# Reading a nanobody interface on an ACT domain

The target is an ACT domain-containing protein from Pontibacter, possibly one domain of a longer chain, and the binder is a nanobody of 112 residues. All structures and binding outcomes here come from computation, not from experiment.

Target sequence: MQTLKIYTENKIGVLEKVTTVFTRNRVNIMTLNLRANALQELSLISVSADISQELAQKVIPQLKRIIEVADAKLKEGSKL

Starting nanobody: EVQLVESGGGLVQAGGSLRLSCVASGIFASLNFMAWYRQPPGNERDWVATIKGGKTFYADSVKGRFTVSRDNAKNTLYLQMNSLEPEDTATYYCWDLDREIWGQGTLVTVSS

The predicted pose of the binder on its target:
């Protein structure tokens, strides 16, 4: 179980773009949490999935190519 | 082949300013999807700022103090760092998202 943190603008269609990356890589999402704050420019999408670290590292560059995504990374210290 | 070369690092006092440059060697049409990362001594690389197609994003820790910009005529990405703090001490790397290449890094040391 790996958790990816995705820092992104919360605009119409961004969640669809993010989830499409997981679908394209045949990754089943176990949990997805979006924390939006109207006072902040960036929202955090946390995605947990049963994927290898190798596949997670392949997914991260694909997430970063989404124009609204500022950064994406693997959660440090994930123990799941 | 494309290479990224960072420069402008050095020793600076807390509260000071520094401007980093990242020059792309080789044939570049533009620096559309670029980012700055930093690696503090003994730690992992942390995201600092991103510039994408006219949009800019900043990590909370640097927002309001750092500004990313680019000069496409010079194939150069800049990071203007103001109000520097000892916690900003790190090796700074530029990253080309499309080509997935890193520069060699430039060291910034902020003394109190």
């Amino acid at each position: 179980m790996q958790t990816l943190k995705i820092y992104t603008e919360n605009k119409i269609g961004v969640l669809e773009k993010v989830t499409t990356v997981f679908t394209r890589n045949r990754v089943n999402i176990m949990t997805l949490n979006l924390r939006a704050n109207a006072l902040q420019e960036l929202s955090l999408i946390s995605v947990s999935a049963d994927i290898s670290q190798e596949l997670a590292q392949k997914v991260i560059p694909q997430l970063k190519r989404i124009i609204e995504v500022a950064d994406a990374k693997l959660k440090e210290g994930s123990k799941l | 082949e494309v290479q990224l070369v960072e420069s402008g690092g050095g020793l600076v006092q807390a509260g000071g300013s520094l401007r980093l440059s990242c020059v792309a060697s080789g044939i570049f049409a533009s620096l559309n999807f670029m980012a700055w990362y930093r690696q503090p001594p003994g730690n992992e690389r942390d995201w600092v700022a991103t510039i994408k197609g006219g949009k800019t994003f900043y990590a909370d820790s640097v927002k309001g103090r750092f500004t990313v910009s680019r000069d496409n005529a010079k194939n150069t990405l800049y990071l203007q760092m103001n109000s520097l703090e000892p916690e900003d001490t790190a090796t700074y790397y530029c990253w080309d998202l499309d080509r997935e290449i890193w520069g060699q890094g430039t060291l910034v040391t902020v003394s109190s």

Numbering runs sequentially along each chain and follows no antibody scheme.

The nanobody sits across a target helix (Pro61, Lys64, Arg65), the following loop (Ile66 to Val69) and a strand (Ala70, Asp71). Its CDR3 meets the helix through Leu97, Asp98 and Glu100, while Phe33 in CDR1 rests on target Ile67. In CDR2, Thr50 and Lys52 hydrogen-bond to target backbone, Lys55 pairs with target Glu9, and Phe57 lies against target Glu9, Leu42 and Ala70. Framework residues Tyr37, Trp47 and Lys63 also make contact.

Each variant is built on the running best and compared with it. Substitutions always refer to the nanobody.

## 1. p.Phe33Tyr/p.Lys55Arg

Predicted affinity after p.Phe33Tyr/p.Lys55Arg stands above that of the starting design. Tyr33 rests on target Ile67, as the phenylalanine did. Arg55 keeps the salt bridge to target Glu9, remains near the like-charged Lys11, and now lies against Ile67 too. Framework Tyr37 also settles against target Asp71. The added packing may explain the gain, though neither substitution can claim it alone. Both carry forward.

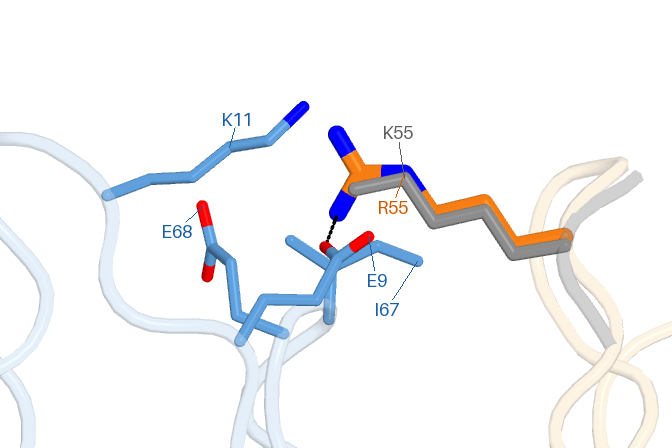
Close-up of p.Lys55Arg, with the old side chain gray, the new one orange, and target Glu9, Lys11, Ile67 and Glu68 blue. Only one of the repeated predictions is pictured each time, with dashes for its possible hydrogen bonds; some don't hold up in repeat predictions, and the text doesn't count them.

## 2. p.Lys52Leu/p.Gly53Ile

In our computational screen, p.Lys52Leu/p.Gly53Ile is predicted to weaken binding. Binder Lys52 normally hydrogen-bonds to the backbone of target Lys64, Ile66 and Val69 and leans on Ile67, which its neighbor Gly53 only grazes. Leucine has no side-chain donor to replace those bonds. The variant cannot be placed reliably on the target, so its new contacts are unknown, and it is dropped.

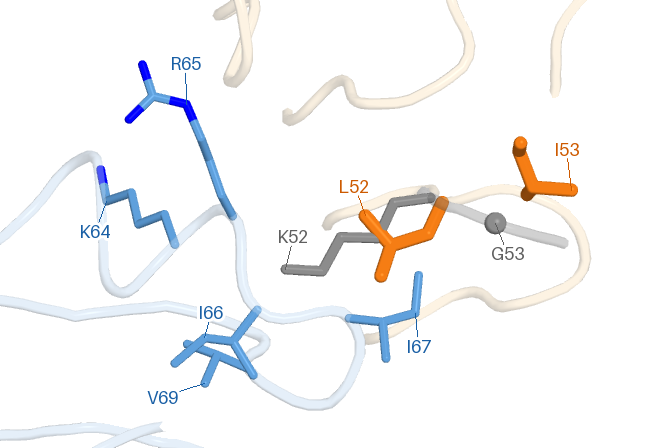
p.Lys52Leu/p.Gly53Ile laid onto the earlier pose, beside target Lys64 to Ile67 and Val69.

## 3. p.Lys52Leu/p.Gly53Asn

What the p.Lys52Leu/p.Gly53Asn variant does to predicted binding is reduce it. Again no dependable pose emerges. A polar asparagine at binder position 53 fares much like the hydrophobic isoleucine, which casts suspicion on the shared loss of Lys52, although both variants also give up the flexible glycine. Neither change is kept.

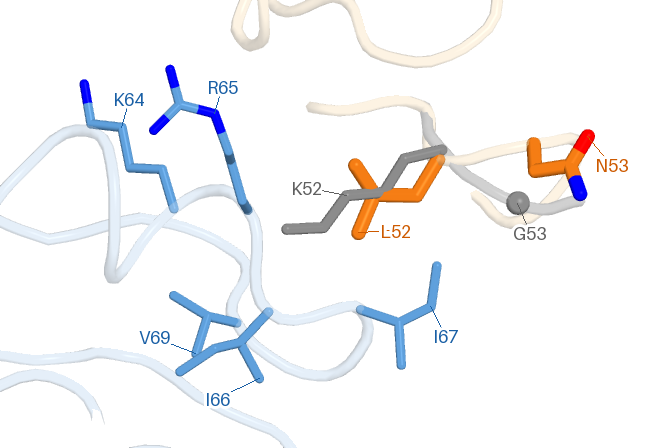
p.Lys52Leu/p.Gly53Asn overlaid on the earlier pose, with target Lys64, Ile66, Ile67 and Val69.

## 4. p.Arg55Asn/p.Phe57Lys

The predicted consequence of p.Arg55Asn/p.Phe57Lys is weakened binding, with an uncertain pose. Neutral asparagine cannot reproduce Arg55's salt bridge to target Glu9. Lysine puts a charge where the Phe57 ring covered target Leu42 and Ala70, a nonpolar patch likely to suit it poorly. Either change could be responsible, and the running best stands.

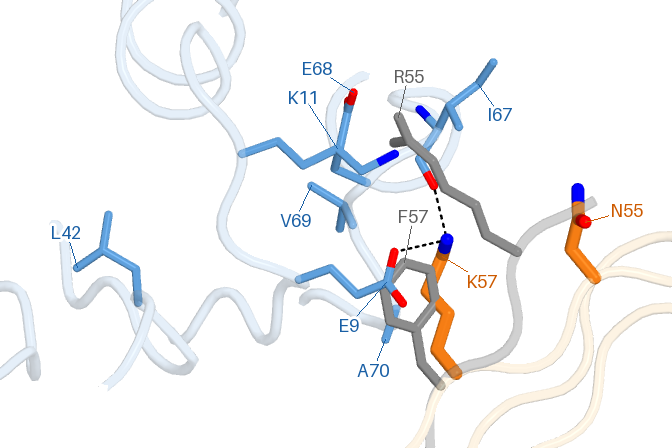
p.Arg55Asn/p.Phe57Lys near target Glu9, Leu42, Ile67 and Ala70.

## 5. p.Lys52Glu/p.Trp95Gly

Modelled affinity after p.Lys52Glu/p.Trp95Gly falls far below that of the running best, and the pose is unresolved. Glutamate brings a negative charge to a site where backbone carbonyls presumably welcome lysine's positive one. Trp95 in CDR3 only brushes target Lys64, but removing so large a ring could disturb the nanobody itself. The pair is discarded.

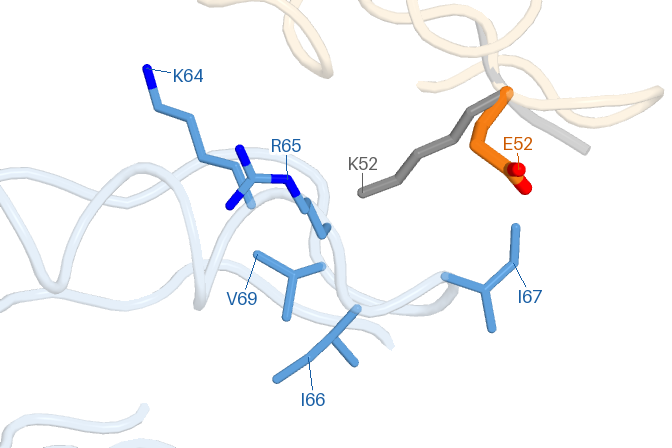
p.Lys52Glu laid onto the earlier pose, facing target Lys64, Ile66, Ile67 and Val69.

## 6. p.Arg55Lys/p.Leu97Asn

The screen predicts that p.Arg55Lys/p.Leu97Asn strengthens binding. Restored Lys55 keeps arginine's contacts with target Glu9 and Ile67. In CDR3, Leu97 lay against target Lys64 and Arg65, whereas Asn97 stays against Lys64 and hydrogen-bonds to the backbone of Pro61. Binder Tyr33 shifts from target Ile67 to Arg65.

The new bond to the helix is a plausible source of the gain, though it is not tested separately. This variant becomes the running best.

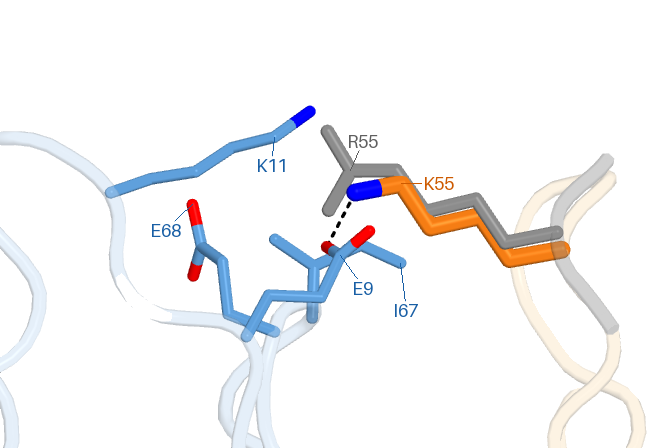
p.Arg55Lys beside target Glu9, Lys11, Ile67 and Glu68.

## 7. p.Phe57Leu/p.Asn97His

What p.Phe57Leu/p.Asn97His does to computed binding is reduce it sharply, leaving no trustworthy pose. Leucine offers less surface than phenylalanine to target Leu42 and Ala70. Histidine is bulkier than Asn97 and may not reproduce its bond to the backbone of target Pro61. Both substitutions are left behind.

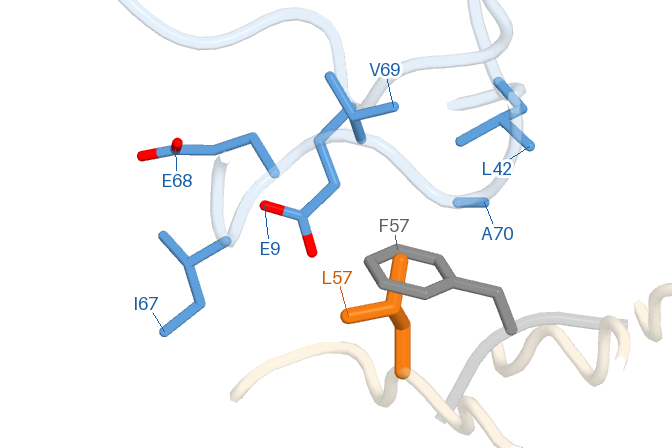
p.Phe57Leu with target Glu9, Leu42 and Ala70.

## 8. p.Tyr33Arg/p.Phe57Leu

For p.Tyr33Arg/p.Phe57Leu, the expected consequence is weakened binding. This time there is a pose to read. Leu57 still reaches target Glu9 and Ala70 but loses Leu42. Tyr33 in the running best lies against target Lys64 and Arg65 and bonds to the Lys64 backbone; Arg33 contacts only Arg65, bonding to its backbone.

Binder Trp47 gains a backbone bond to target Ala70, while Lys55 loses touch with Ile67. Thinner packing and extra positive charge beside a basic helix could both contribute. The running best is unchanged.

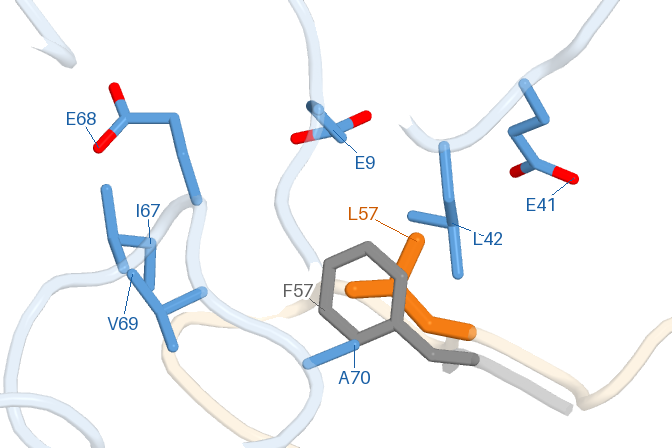
p.Phe57Leu among target Glu9, Glu41, Leu42 and Ala70.

## 9. p.Tyr33Phe/p.Thr50Arg

Predicted affinity after p.Tyr33Phe/p.Thr50Arg lies far below that of the running best, with no reliable placement. Phenylalanine lacks the hydroxyl available for bonding to the backbone of target Lys64, but the starting design docks with Phe33. That makes Arg50 the stronger suspect: it may crowd the spot where compact threonine bonds to the backbone of target Ala70. Neither is retained.

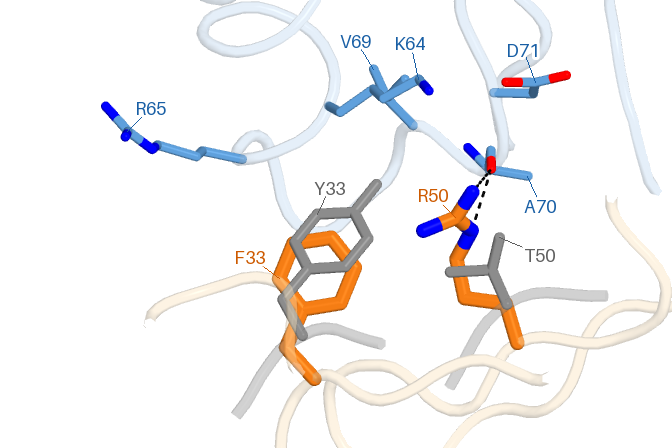
p.Tyr33Phe/p.Thr50Arg near target Lys64, Arg65, Ala70 and Asp71.

## 10. p.Lys52Arg/p.Phe57Tyr

In the screen, p.Lys52Arg/p.Phe57Tyr is predicted to weaken binding greatly, and no convincing pose appears. Both changes look conservative. However, arginine's broad, flat tip may not fit where lysine's compact amine meets the backbone of target Lys64, Ile66 and Val69. Tyrosine adds a hydroxyl that may be hard to accommodate near target Leu42 and Ala70. The variant is set aside.

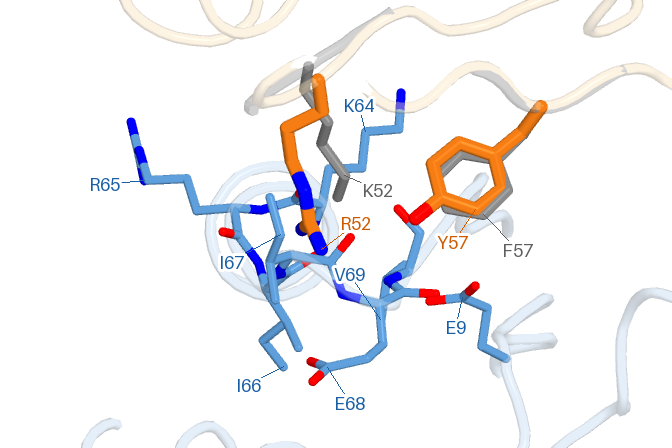
p.Lys52Arg/p.Phe57Tyr overlaid on the earlier pose, with target Glu9, Lys64, Ile66 and Val69.

## 11. p.Lys52His/p.Phe57Gly

The p.Lys52His/p.Phe57Gly variant greatly reduces predicted binding. Histidine is shorter than lysine and mostly neutral, so probably a poor partner for the target loop's backbone. Glycine removes the entire ring that covered target Leu42 and Ala70. With the pose uncertain, the two effects cannot be separated, and neither change carries forward.

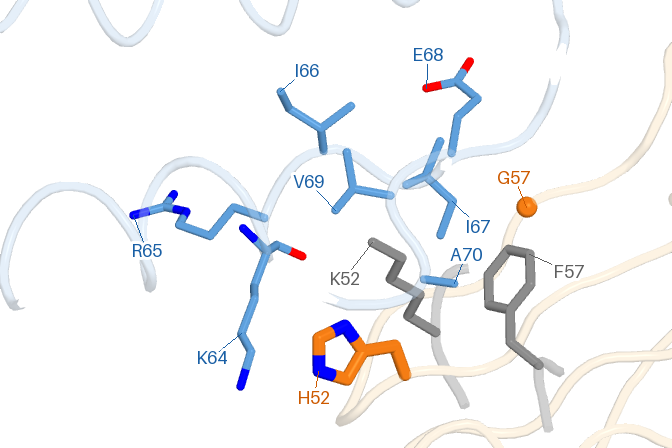
p.Lys52His/p.Phe57Gly beside target Lys64, Ile66, Val69 and Ala70.

## 12. p.Lys52Ile/p.Glu100Gln

The computed consequence of p.Lys52Ile/p.Glu100Gln is much weaker binding, without a dependable pose. Isoleucine cannot supply Lys52's hydrogen bonds. In the running best, Glu100 rests on target Pro61 and forms a salt bridge with Arg65, and glutamine removes the charge that bridge needs. The pair is dropped.

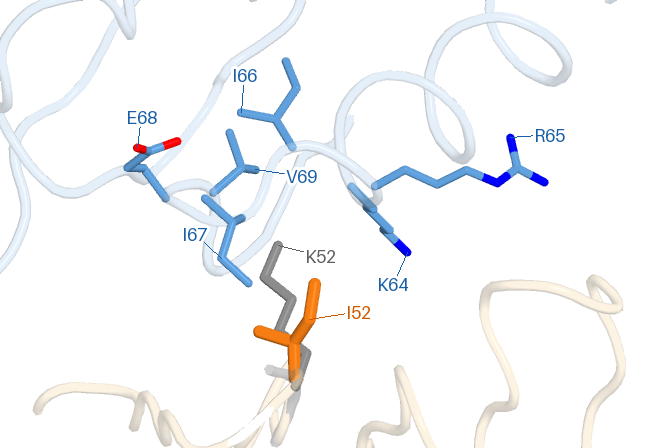
p.Lys52Ile laid onto the earlier pose, next to target Lys64 to Val69.

## 13. p.Lys52Ala/p.Gly53Leu

Expected affinity after p.Lys52Ala/p.Gly53Leu stands far below that of the running best. Alanine can neither reach nor bond to the target backbone that Lys52 holds, and leucine adds bulk where glycine just skimmed target Ile67. The pose is again unresolved, as with every Lys52 replacement so far. The running best stays.

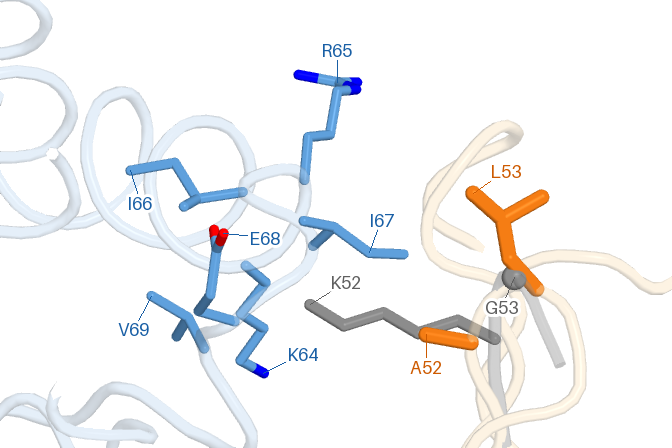
p.Lys52Ala/p.Gly53Leu overlaid on the earlier pose, beside target Lys64 to Val69.

## 14. p.Tyr33Asn/p.Asp98Tyr

Our screen predicts that p.Tyr33Asn/p.Asp98Tyr strengthens binding. Asn33 keeps the hydrogen bond to the backbone of target Lys64 while giving up tyrosine's packing against Lys64 and Arg65. Asp98, originally salt-bridged to target Arg65, only grazes it in the running best, and Tyr98 makes no consistent target contact. These contacts do not explain the gain. Both substitutions enter the running best.

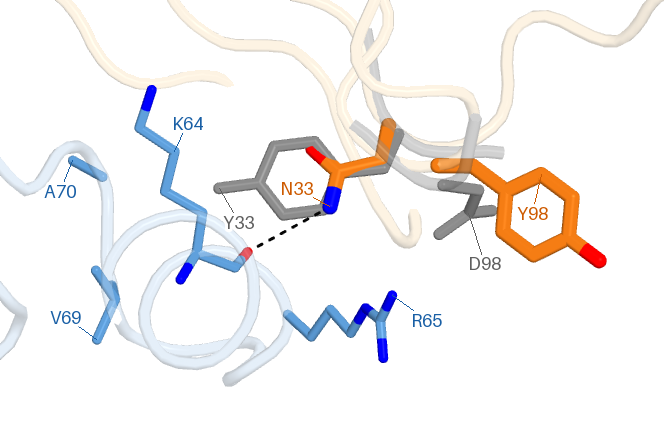
p.Tyr33Asn/p.Asp98Tyr with target Lys64, Arg65, Val69 and Ala70.

## 15. p.Phe57Gly/p.Asn97Met

What p.Phe57Gly/p.Asn97Met does to modelled binding is cut it steeply, and the nanobody cannot be positioned with confidence. Glycine leaves no side chain to cover target Leu42 and Ala70, while methionine has no amide to bond to the backbone of target Pro61. Either loss could matter. The variant is not kept.

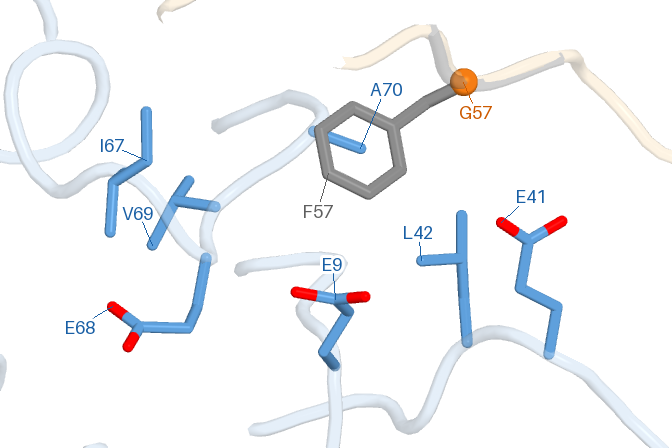
p.Phe57Gly laid onto the earlier pose, near target Glu9, Leu42 and Ala70.

## 16. p.Thr50Ala/p.Gly53Ser

The predicted consequence of p.Thr50Ala/p.Gly53Ser is greatly weakened binding. Ala50 loses threonine's bond to the backbone of target Ala70 and scarcely reaches that residue, while Ser53 settles against target Ile67.

Other contacts rearrange. Binder Asn33 switches its backbone bond from target Lys64 to Arg65, and Asn97 loses its bond to Pro61. Binder Lys55 trades packing against Ile67 for Glu9, and Phe57 picks up Glu41. The Thr50 hydroxyl may help keep the interface aligned, although Ser53 could also cause the shift. Both changes are discarded.

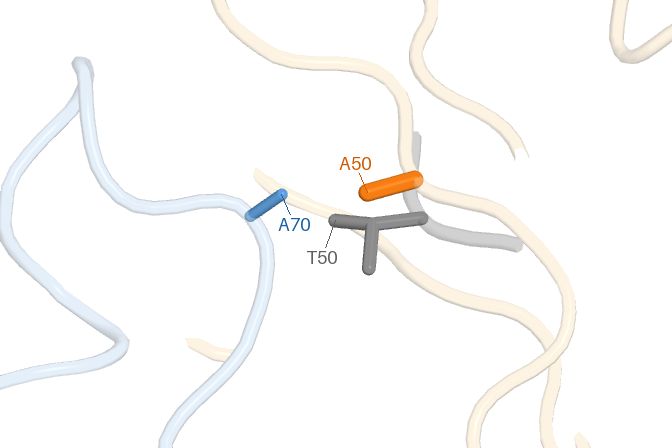
p.Thr50Ala opposite target Ala70.

## 17. p.Gly53Leu/p.Glu100Val

Predicted affinity after p.Gly53Leu/p.Glu100Val stands about level with that of the running best. Leu53 only brushes target Ile67, as glycine did. Val100 stays against target Pro61 but loses the salt bridge to Arg65, and binder Asn97 gains packing against Pro61.

Unless the effects cancel, both positions seem tolerant, which points toward the Lys52 substitutions as the main problem in variants 12 and 13. With no clear gain, the running best stays.

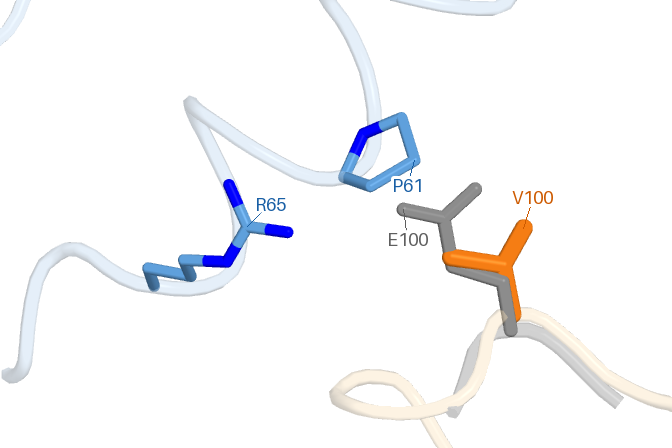
p.Glu100Val beside target Pro61 and Arg65.

## What this target wants

The best design is variant 14, which differs from the start by p.Phe33Asn/p.Leu97Asn/p.Asp98Tyr. It is predicted to bind far better than the starting nanobody, with moderate confidence in the modelled interface.

Final nanobody: EVQLVESGGGLVQAGGSLRLSCVASGIFASLNNMAWYRQPPGNERDWVATIKGGKTFYADSVKGRFTVSRDNAKNTLYLQMNSLEPEDTATYYCWDNYREIWGQGTLVTVSS

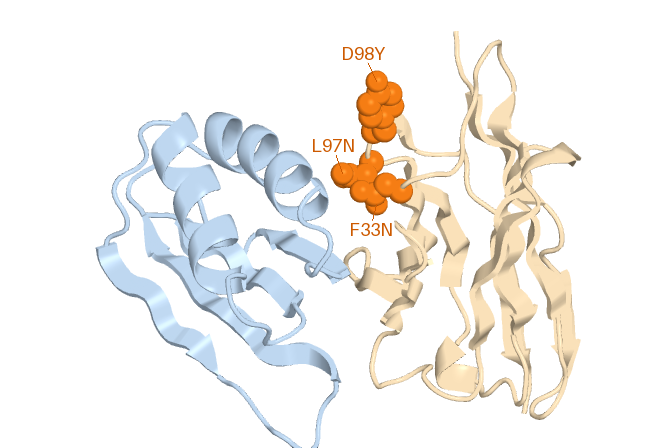
The whole final complex, with the target pale blue, the binder pale orange, and side chains that differ from the start as orange spheres.

The predictions favor hydrogen bonds to the target's exposed backbone, though paired substitutions make each position's role an inference. Binder position 52 appears to need lysine, which engages target Lys64, Ile66 and Val69; every variant replacing it scores worse, even with arginine. Position 50 favors threonine's small hydroxyl-bearing side chain against target Ala70, and compact asparagines at 33 and 97 suit the backbone of target Lys64 and Pro61.

For packing, the predictions favor phenylalanine at binder position 57, over target Leu42 and Ala70. A positive side chain at 55, lysine or arginine, pairs with target Glu9. Framework Tyr37, Trp47 and Lys63 hold target Asp71, Leu42 and Glu41 respectively, but are never varied. Binder positions 53 and 100 look more forgiving, and Tyr98 has no evident contact role.

On these predictions, the changes to avoid are replacing Lys52, shrinking Phe57 or making it polar, enlarging Thr50 or removing its hydroxyl, and swapping Asn97 for histidine or methionine.